The target was small ribosomal subunit protein bS6 from Chloroflexota: MREYEMTFIITPDLEQEQIDATIEEVQKLVVSQGGQVSKTDVWGRRRLAYPIRKKREGYYVVMQMQLPPEALKELDHSLKLNESILRYLIVRTDK

The starting binder was a nanobody (VHH): QVQLVESGGGLVQPGRSLRLSCAASGYTISQRYMAWYRQAPGKQRELVASIDPFAAIEYADSVKGRFTISRDNGKNTVYLQMNSLKPEDTAVYYCNVGFRSYWGQGTQVTVSS

Predicted structure:
């Protein structure tokens, strides 16, 4: 198990209920890969550095999580297929 | 434990420059949220500059074109270059990482003739 911080941006085109559902879906995805989410921090609607799929803003969510390193490839694949997620970044945070 | 140590404050004349540093320990700053805030006497703490995990940078309107936020990942240090300082920039400047999670002790910047 290693520690990671994941930041992902949800498309601004969704209603709040759909945003909440997307967050829950990502949490379940982490668990399905043998991981756990220790904290979820919703930063809210923020401006993007560059337009992504013609969007200039998005909903930022940050998760603190633990995963076996072999699970990252499948997690990455699943996140790329999620049309509600504009962008994501996973950073290892343990020493 | 997370520690943030600000330095580089001081008393300067209007029009001069200062560079603030924030050395982090127990927290890796690479590809993570970092910000500078300031609090002037009798005012609320306000955002001055930030970098998000995707390298998006924001500045307060009052400092655009004069201040530059940056980082050195090798030194695990965040900087604020402050040029063309004005008396209105007088405040205690605070380093923040983790989106309001961790704060430094602050460093005083005083701009006075």
């Amino acid at each position: 198990m290693r520690e990671y911080e994941m930041t992902f941006i949800i498309t601004p085109d969704l209603e709040q209920e759909q945003i909440d559902a997307t967050i829950e879906e990502v949490q379940k995805l982490v668990v399905s890969q043998g991981g756990q989410v220790s904290k979820t921090d919703v930063w809210g609607r923020r401006r993007l550095a560059y337009p992504i799929r013609k969007k200039r803003e998005g909903y930022y969510v940050v998760m603190q999580m633990q995963l076996p390193p072999e699970a990252l490839k499948e997690l990455d694949h699943s996140l790329k297929l999620n049309e509600s997620i504009l962008r994501y970044l996973i950073v290892r945070t343990d020493k | 434990q997370v520690q943030l140590v600000e330095s580089g404050g001081g008393l300067v004349q209007p029009g001069r420059s200062l560079r603030l540093s924030c050395a982090a320990s127990g927290y890796t700053i690479s590809q993570r949220y970092m910000a500078w805030y300031r609090q002037a006497p009798g005012k609320q703490r306000e955002l001055v500059a930030s970098i998000d995990p995707f390298a998006a940078i924001e500045y307060a309107d009052s400092v655009k074109g004069r201040f530059t936020i940056s980082r050195d990942n090798g030194k695990n240090t965040v900087y604020l270059q402050m040029n063309s300082l004005k008396p209105e920039d007088t405040a205690v400047y605070y380093c923040n990482v983790g989106f309001r999670s961790y704060w430094g002790q602050g460093t005083q910047v005083t701009v006075s003739s």

The site lay mainly on the target's β-strands. In the nanobody's first binding loop, CDR1, Q31 rested on target L89 and V91, R32 contacted target T93 and formed a salt bridge with target E5, and Y33 lay against target W43. In CDR2, D52 hydrogen-bonded to target Y60, P53 touched target T7 and W43, A56 met target A49, and F54 sat among target T7, I9, Y60, R87, Y88 and L89. In CDR3, F99 also contacted target W43.

Residues are numbered sequentially along each chain, without an antibody numbering scheme. All structures and binding effects described here were computed, and none was measured.

## Trial 1: F99P

With the starting design as the template, F99P made the modelled interaction much weaker. Proline still touched target W43, but binder P53 lost its contact with that residue, and binder R32 lost target T93. Proline restricts the backbone and lacks an amide hydrogen, so it may have altered how CDR3 seated the nanobody.

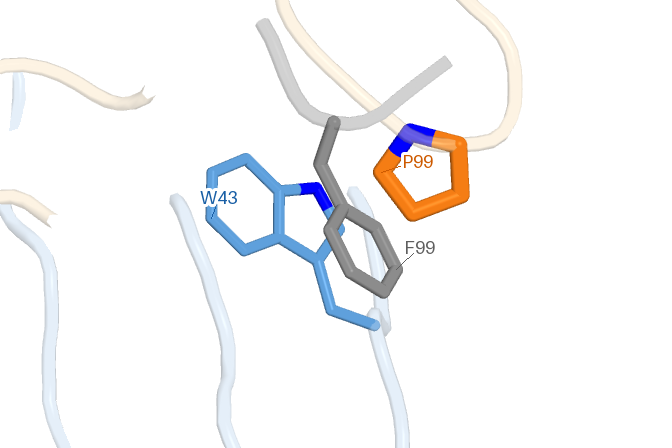
F99P beside target W43, with the old binder laid onto the new pose, the old side chain in gray, the new one in orange and the target in blue. Throughout, dashed lines are the polar contacts of just the one model drawn; a bond that most other predictions lack is treated as absent in the text.

## Trial 2: M34A

M34A, in CDR1, gave a better predicted binder and was carried forward in the template. Neither methionine nor alanine made a steady target contact, so the contacts did not explain the gain. This position usually faces the core of a nanobody, and a smaller side chain may have adjusted the neighbouring loop.

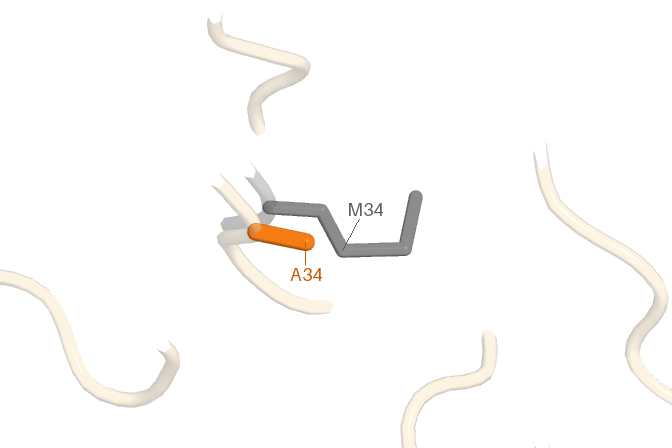
M34A, with no target residue close enough to be drawn.

## Trial 3: Y27S, Y33F, E58W

Predicted affinity was far lower with Y27S, Y33F and E58W, and the M34A template was kept. Binder S27 replaced a marginal contact with target E5 by a hydrogen bond to the backbone of target T93, while F33 stayed on target W43. In CDR2, E58 had grazed target R46 and R47, whereas W58 grazed only R46.

The pose shifted: binder F99 gained target D41, but binder Q31 and R32 lost packing against target V91 and E5, respectively. Removing a negative charge near two arginines may have contributed, although no mutation was isolated.

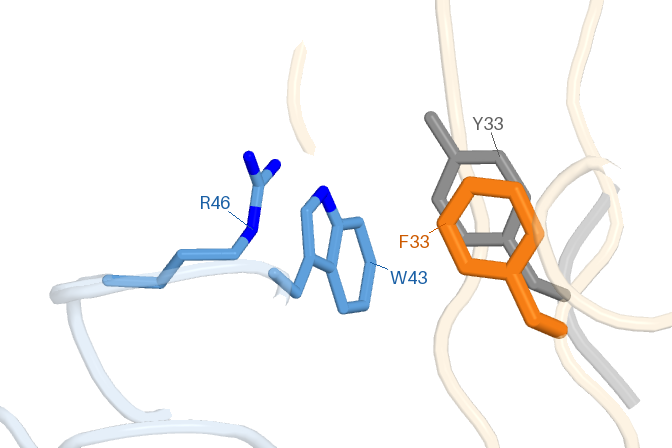
Y33F with target W43 and R46.

## Trial 4: F99V

F99V was predicted to be strongly deleterious in this template. Valine kept the contact with target W43, and binder S50 gained a hydrogen bond to target R46, but binder Q31 lost target V91. In this pose, the small branched side chain probably covered the tryptophan less well than a phenyl ring had.

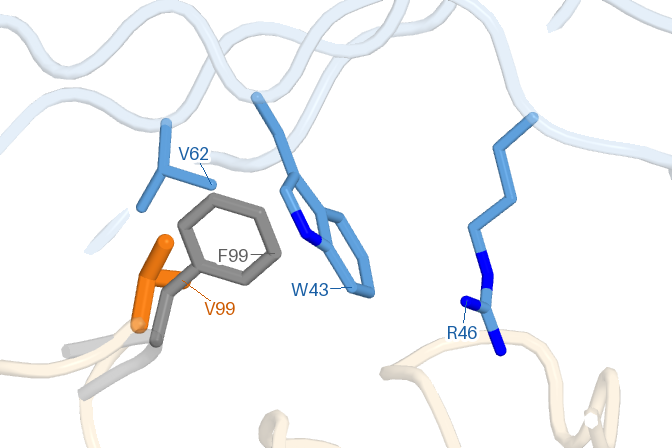
F99V with target W43, R46 and V62.

## Trial 5: P53L

The CDR2 mutation P53L produced a far poorer predicted binder. Proline had lain against target T7 and W43, whereas the leucine variant could not be placed on the target with confidence. The rigid proline ring may have shaped the turn that presented its neighbours, binder D52 and F54.

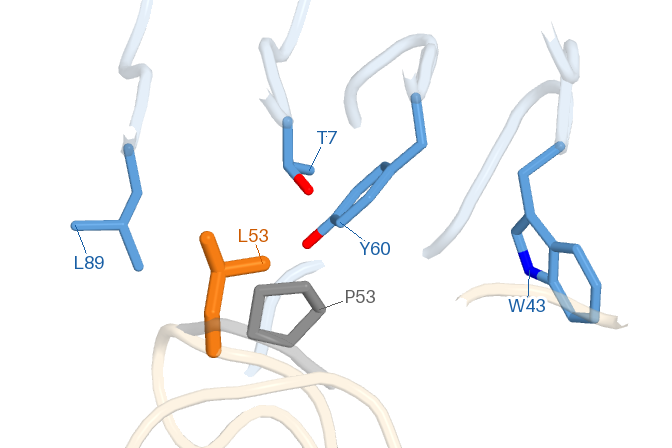
P53L with target T7, W43, Y60 and L89.

## Trial 6: S101L

With S101L in CDR3, predicted affinity was lower. Serine and leucine both only brushed target K39, so the contacts offered no clear cause. One possibility was that leucine left a hydrophobic group exposed at a polar edge of the site.

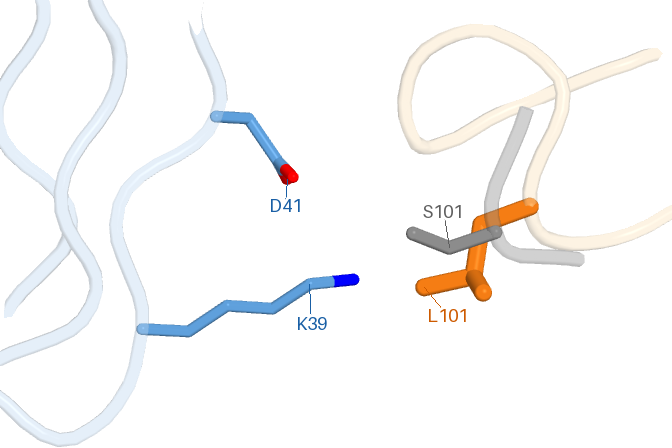
S101L near target K39 and D41.

## Trial 7: F54N

The modelled interaction became much weaker with F54N. Phenylalanine had occupied the patch formed by target T7, I9, Y60, R87, Y88 and L89, and no reliable pose emerged with asparagine. A small polar amide was probably a poor match for this largely aliphatic and aromatic surface.

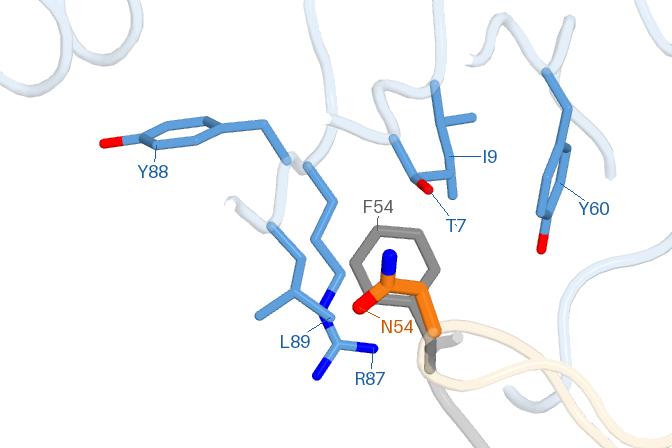
F54N, with the variant laid onto the earlier design's pose, among target T7, I9, Y60, R87, Y88 and L89.

## Trial 8: Y27K, R32V, F54W

Together, Y27K, R32V and F54W were predicted to be highly deleterious. The variant's placement was uncertain, leaving its contacts unknown. Valine could not reproduce the salt bridge from binder R32 to target E5, and tryptophan added bulk where F54 had fitted, while Y27 had been only peripheral. Their separate effects could not be read from this trial.

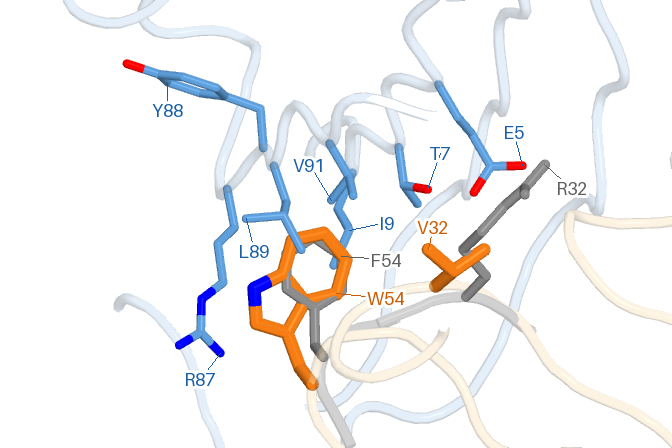
F54W and R32V with target E5, T7, I9, R87, Y88, L89 and V91.

## Trial 9: S30G, F54Y, F99D

The variant carrying S30G, F54Y and F99D was a much poorer predicted binder. It had no dependable pose. In the template, binder S30 had skimmed target V91, F54 had filled the patch around target I9 and L89, and F99 had leaned on target W43. A looser CDR1, a hydroxyl in that patch or a charge beside the tryptophan could each have been costly.

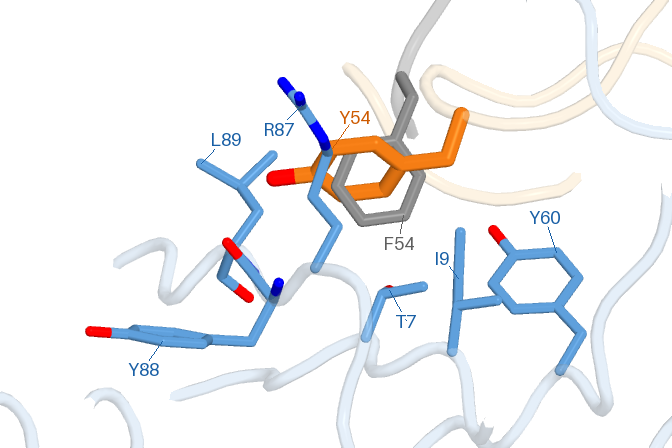
F54Y among target T7, I9, Y60, R87, Y88 and L89.

## Trial 10: T28S, S30G, F54L

Combining T28S, S30G and F54L lowered predicted affinity sharply. The binding geometry was left unresolved. Binder T28 and S30 had made only glancing contacts with target K95 and V91, respectively, which made loss of the F54 ring the likelier cause, although an effect on CDR1 shape could not be excluded.

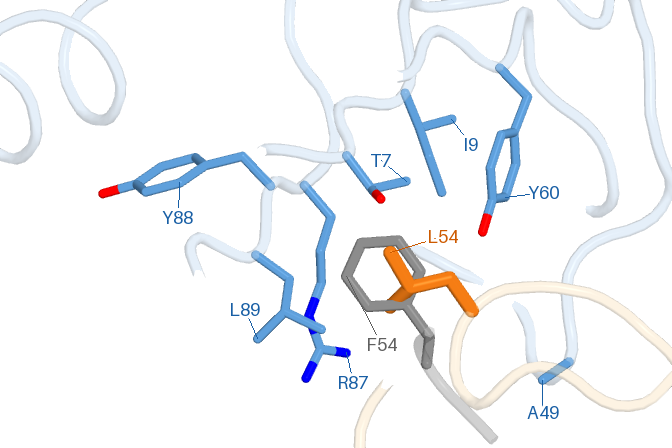
F54L with target T7, I9, A49, Y60, R87, Y88 and L89.

## Trial 11: R100N

R100N was predicted to be about neutral, and the template retained arginine. Neither residue held a steady contact with the target, which was consistent with this CDR3 side chain contributing little in the template's pose.

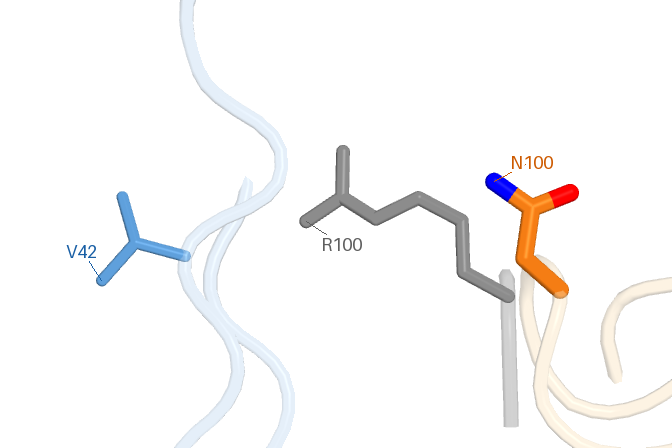
R100N near target V42.

## Trial 12: E58P

E58P weakened the modelled interaction greatly. The glutamate's faint contacts with target R46 and R47 disappeared. Elsewhere in CDR2, P53 exchanged target W43 for L89, and A56 lost target A49. These wider changes suggested that proline disturbed the loop as well as removing a charge suited to the nearby arginines.

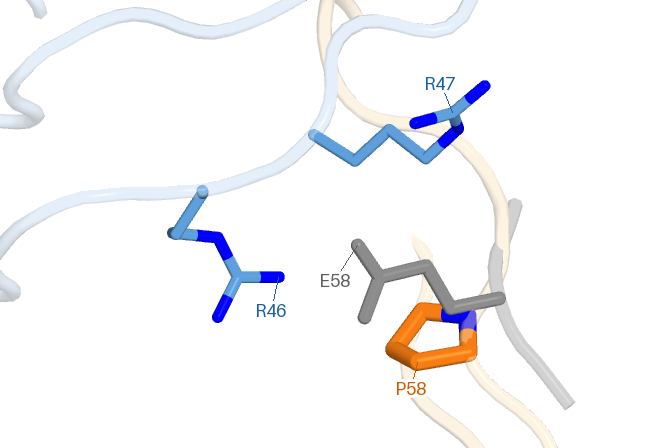
E58P with target R46 and R47.

## Trial 13: R32S, F54L, S101A

A far poorer predicted binder resulted from R32S, F54L and S101A. It could not be positioned reliably. The mutations removed both the charge that had paired with target E5 and the ring that had lain by target I9 and L89. Either loss seemed more important than that of binder S101, which had scarcely reached target K39, but the effects were not separated.

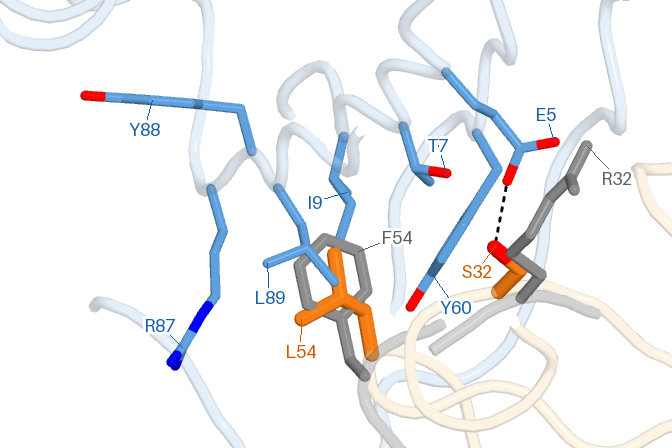
F54L and R32S with target E5, T7, I9, Y60, R87, Y88 and L89.

## Trial 14: F54W

On its own, F54W was predicted to be deleterious. Tryptophan contacted the same target residues as phenylalanine, but neighbouring binder P53 lost target W43. The penalty was smaller than for asparagine, suggesting that the patch accepted another aromatic group but that the larger indole fitted less well.

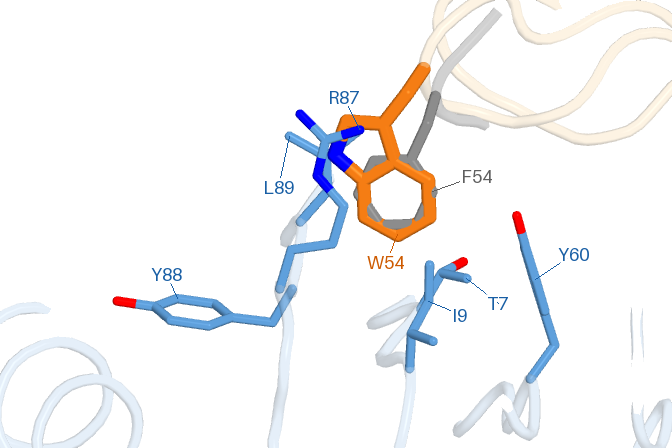
F54W among target T7, I9, Y60, R87, Y88 and L89.

## Trial 15: Y27I, Y33W, F54V

Predicted affinity fell steeply with Y27I, Y33W and F54V. No trustworthy pose was obtained. Valine was probably too short to span the surface that binder F54 had covered, and W33 may have crowded target W43. Neither effect could be distinguished from that of replacing binder Y27 near target E5.

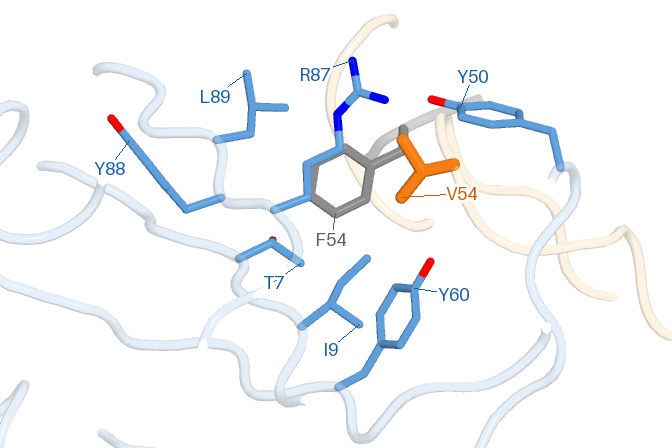
F54V with target T7, I9, Y50, Y60, R87, Y88 and L89.

## Trial 16: Y33L, A56Y, R100L

With Y33L, A56Y and R100L, the modelled interaction was much weaker. Binder L33 still met target W43, and position 100 remained without a steady partner. Where A56 had touched only target A49, Y56 also reached target L48, Y50 and I52 and hydrogen-bonded to target R87. The added contacts did not explain the outcome; losing the ring at binder position 33, or strain from the bulky Y56, may have outweighed them.

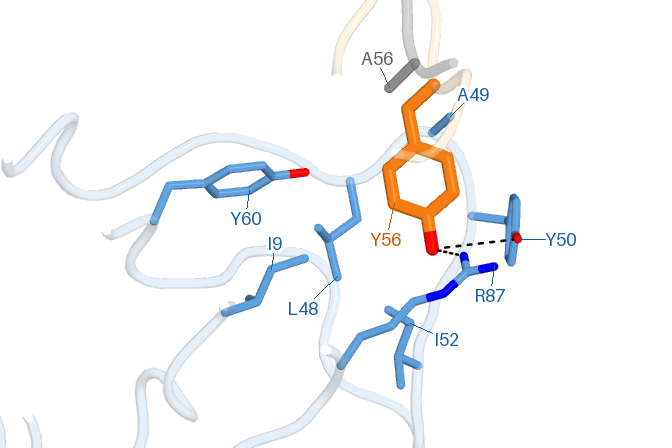
A56Y with target I9, L48, A49, Y50, I52, Y60 and R87.

## Trial 17: Y27S, Y33F, F99V

Predicted affinity was higher with Y27S, Y33F and F99V, and all three were carried forward. The pose shifted. Binder V99 left target W43, which F99 had contacted, to lie against target K39, D41, V62 and Q64, and its backbone hydrogen-bonded to target E5. Binder F33 kept target W43 and added R46, Y60 and V62, while S27 rested on target T93 instead of grazing E5.

New hydrogen bonds joined binder S50 to target R46, binder E58 to the backbone of target R47, and the backbone of binder R100 to target D41. In exchange, binder P53 lost target W43, and binder F54 lost target T7 and Y60.

F99V alone had been strongly deleterious in the predictions, as had Y27S and Y33F alongside E58W. The mutations therefore appeared to depend on one another, perhaps because the smaller side chains together let the nanobody settle differently on the strands.

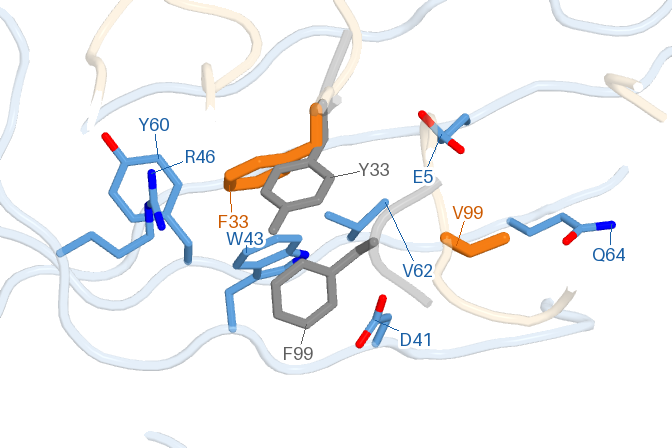
F99V and Y33F, with the old binder laid onto the new pose, among target E5, D41, W43, R46, Y60, V62 and Q64.

## Final design and target preferences

The best design overall carried Y27S, Y33F, M34A and F99V. It was a far better predicted binder than the starting nanobody, and its interface was modelled with confidence.

Its sequence was: QVQLVESGGGLVQPGRSLRLSCAASGSTISQRFAAWYRQAPGKQRELVASIDPFAAIEYADSVKGRFTISRDNGKNTVYLQMNSLKPEDTAVYYCNVGVRSYWGQGTQVTVSS

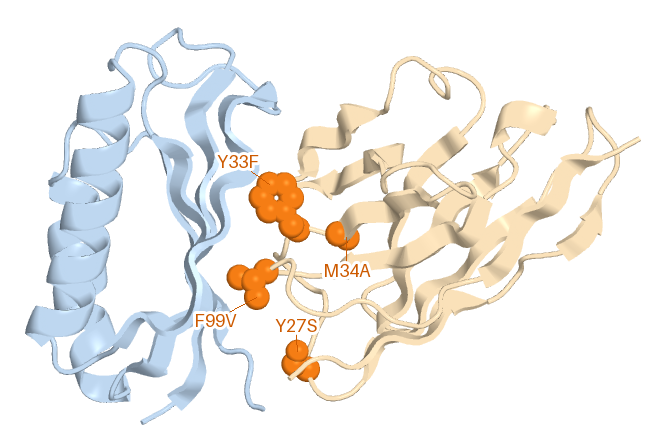
The whole final complex, with the target in pale blue, the binder in pale orange and the side chains that differ from the start as orange spheres.

The predictions favored a nonpolar centre built on two binder phenylalanines: F54 against target I9, R87, Y88 and L89, and F33 against target W43, R46, Y60 and V62. Every variant that replaced F54 was a poorer predicted binder, although only asparagine and tryptophan were tried alone. Proline was preferred to leucine at binder position 53, and alanine to methionine at position 34. Valine at position 99 was favored only in the company of S27 and F33.

Around this centre, the favored design matched the target's charges, pairing binder R32 with target E5, binder E58 with target R46, and binder R100 with target D41. R100 had seemed dispensable in the earlier pose, but in the final one it also lay on target W43 and hydrogen-bonded to the backbone of target V42. The short polar side chains of binder S50 and D52 supplied hydrogen bonds to target R46 and Y60, respectively.

The predictions argued against proline at binder positions 58 and 99, leucine at 101, and a polar or larger side chain at 54. Combinations that removed R32 or placed a bulky aromatic at 56 or 58 also fared poorly, though those mutations were never isolated. Added contacts did not guarantee higher predicted affinity, and the value of a side chain could depend on the mutations that accompanied it.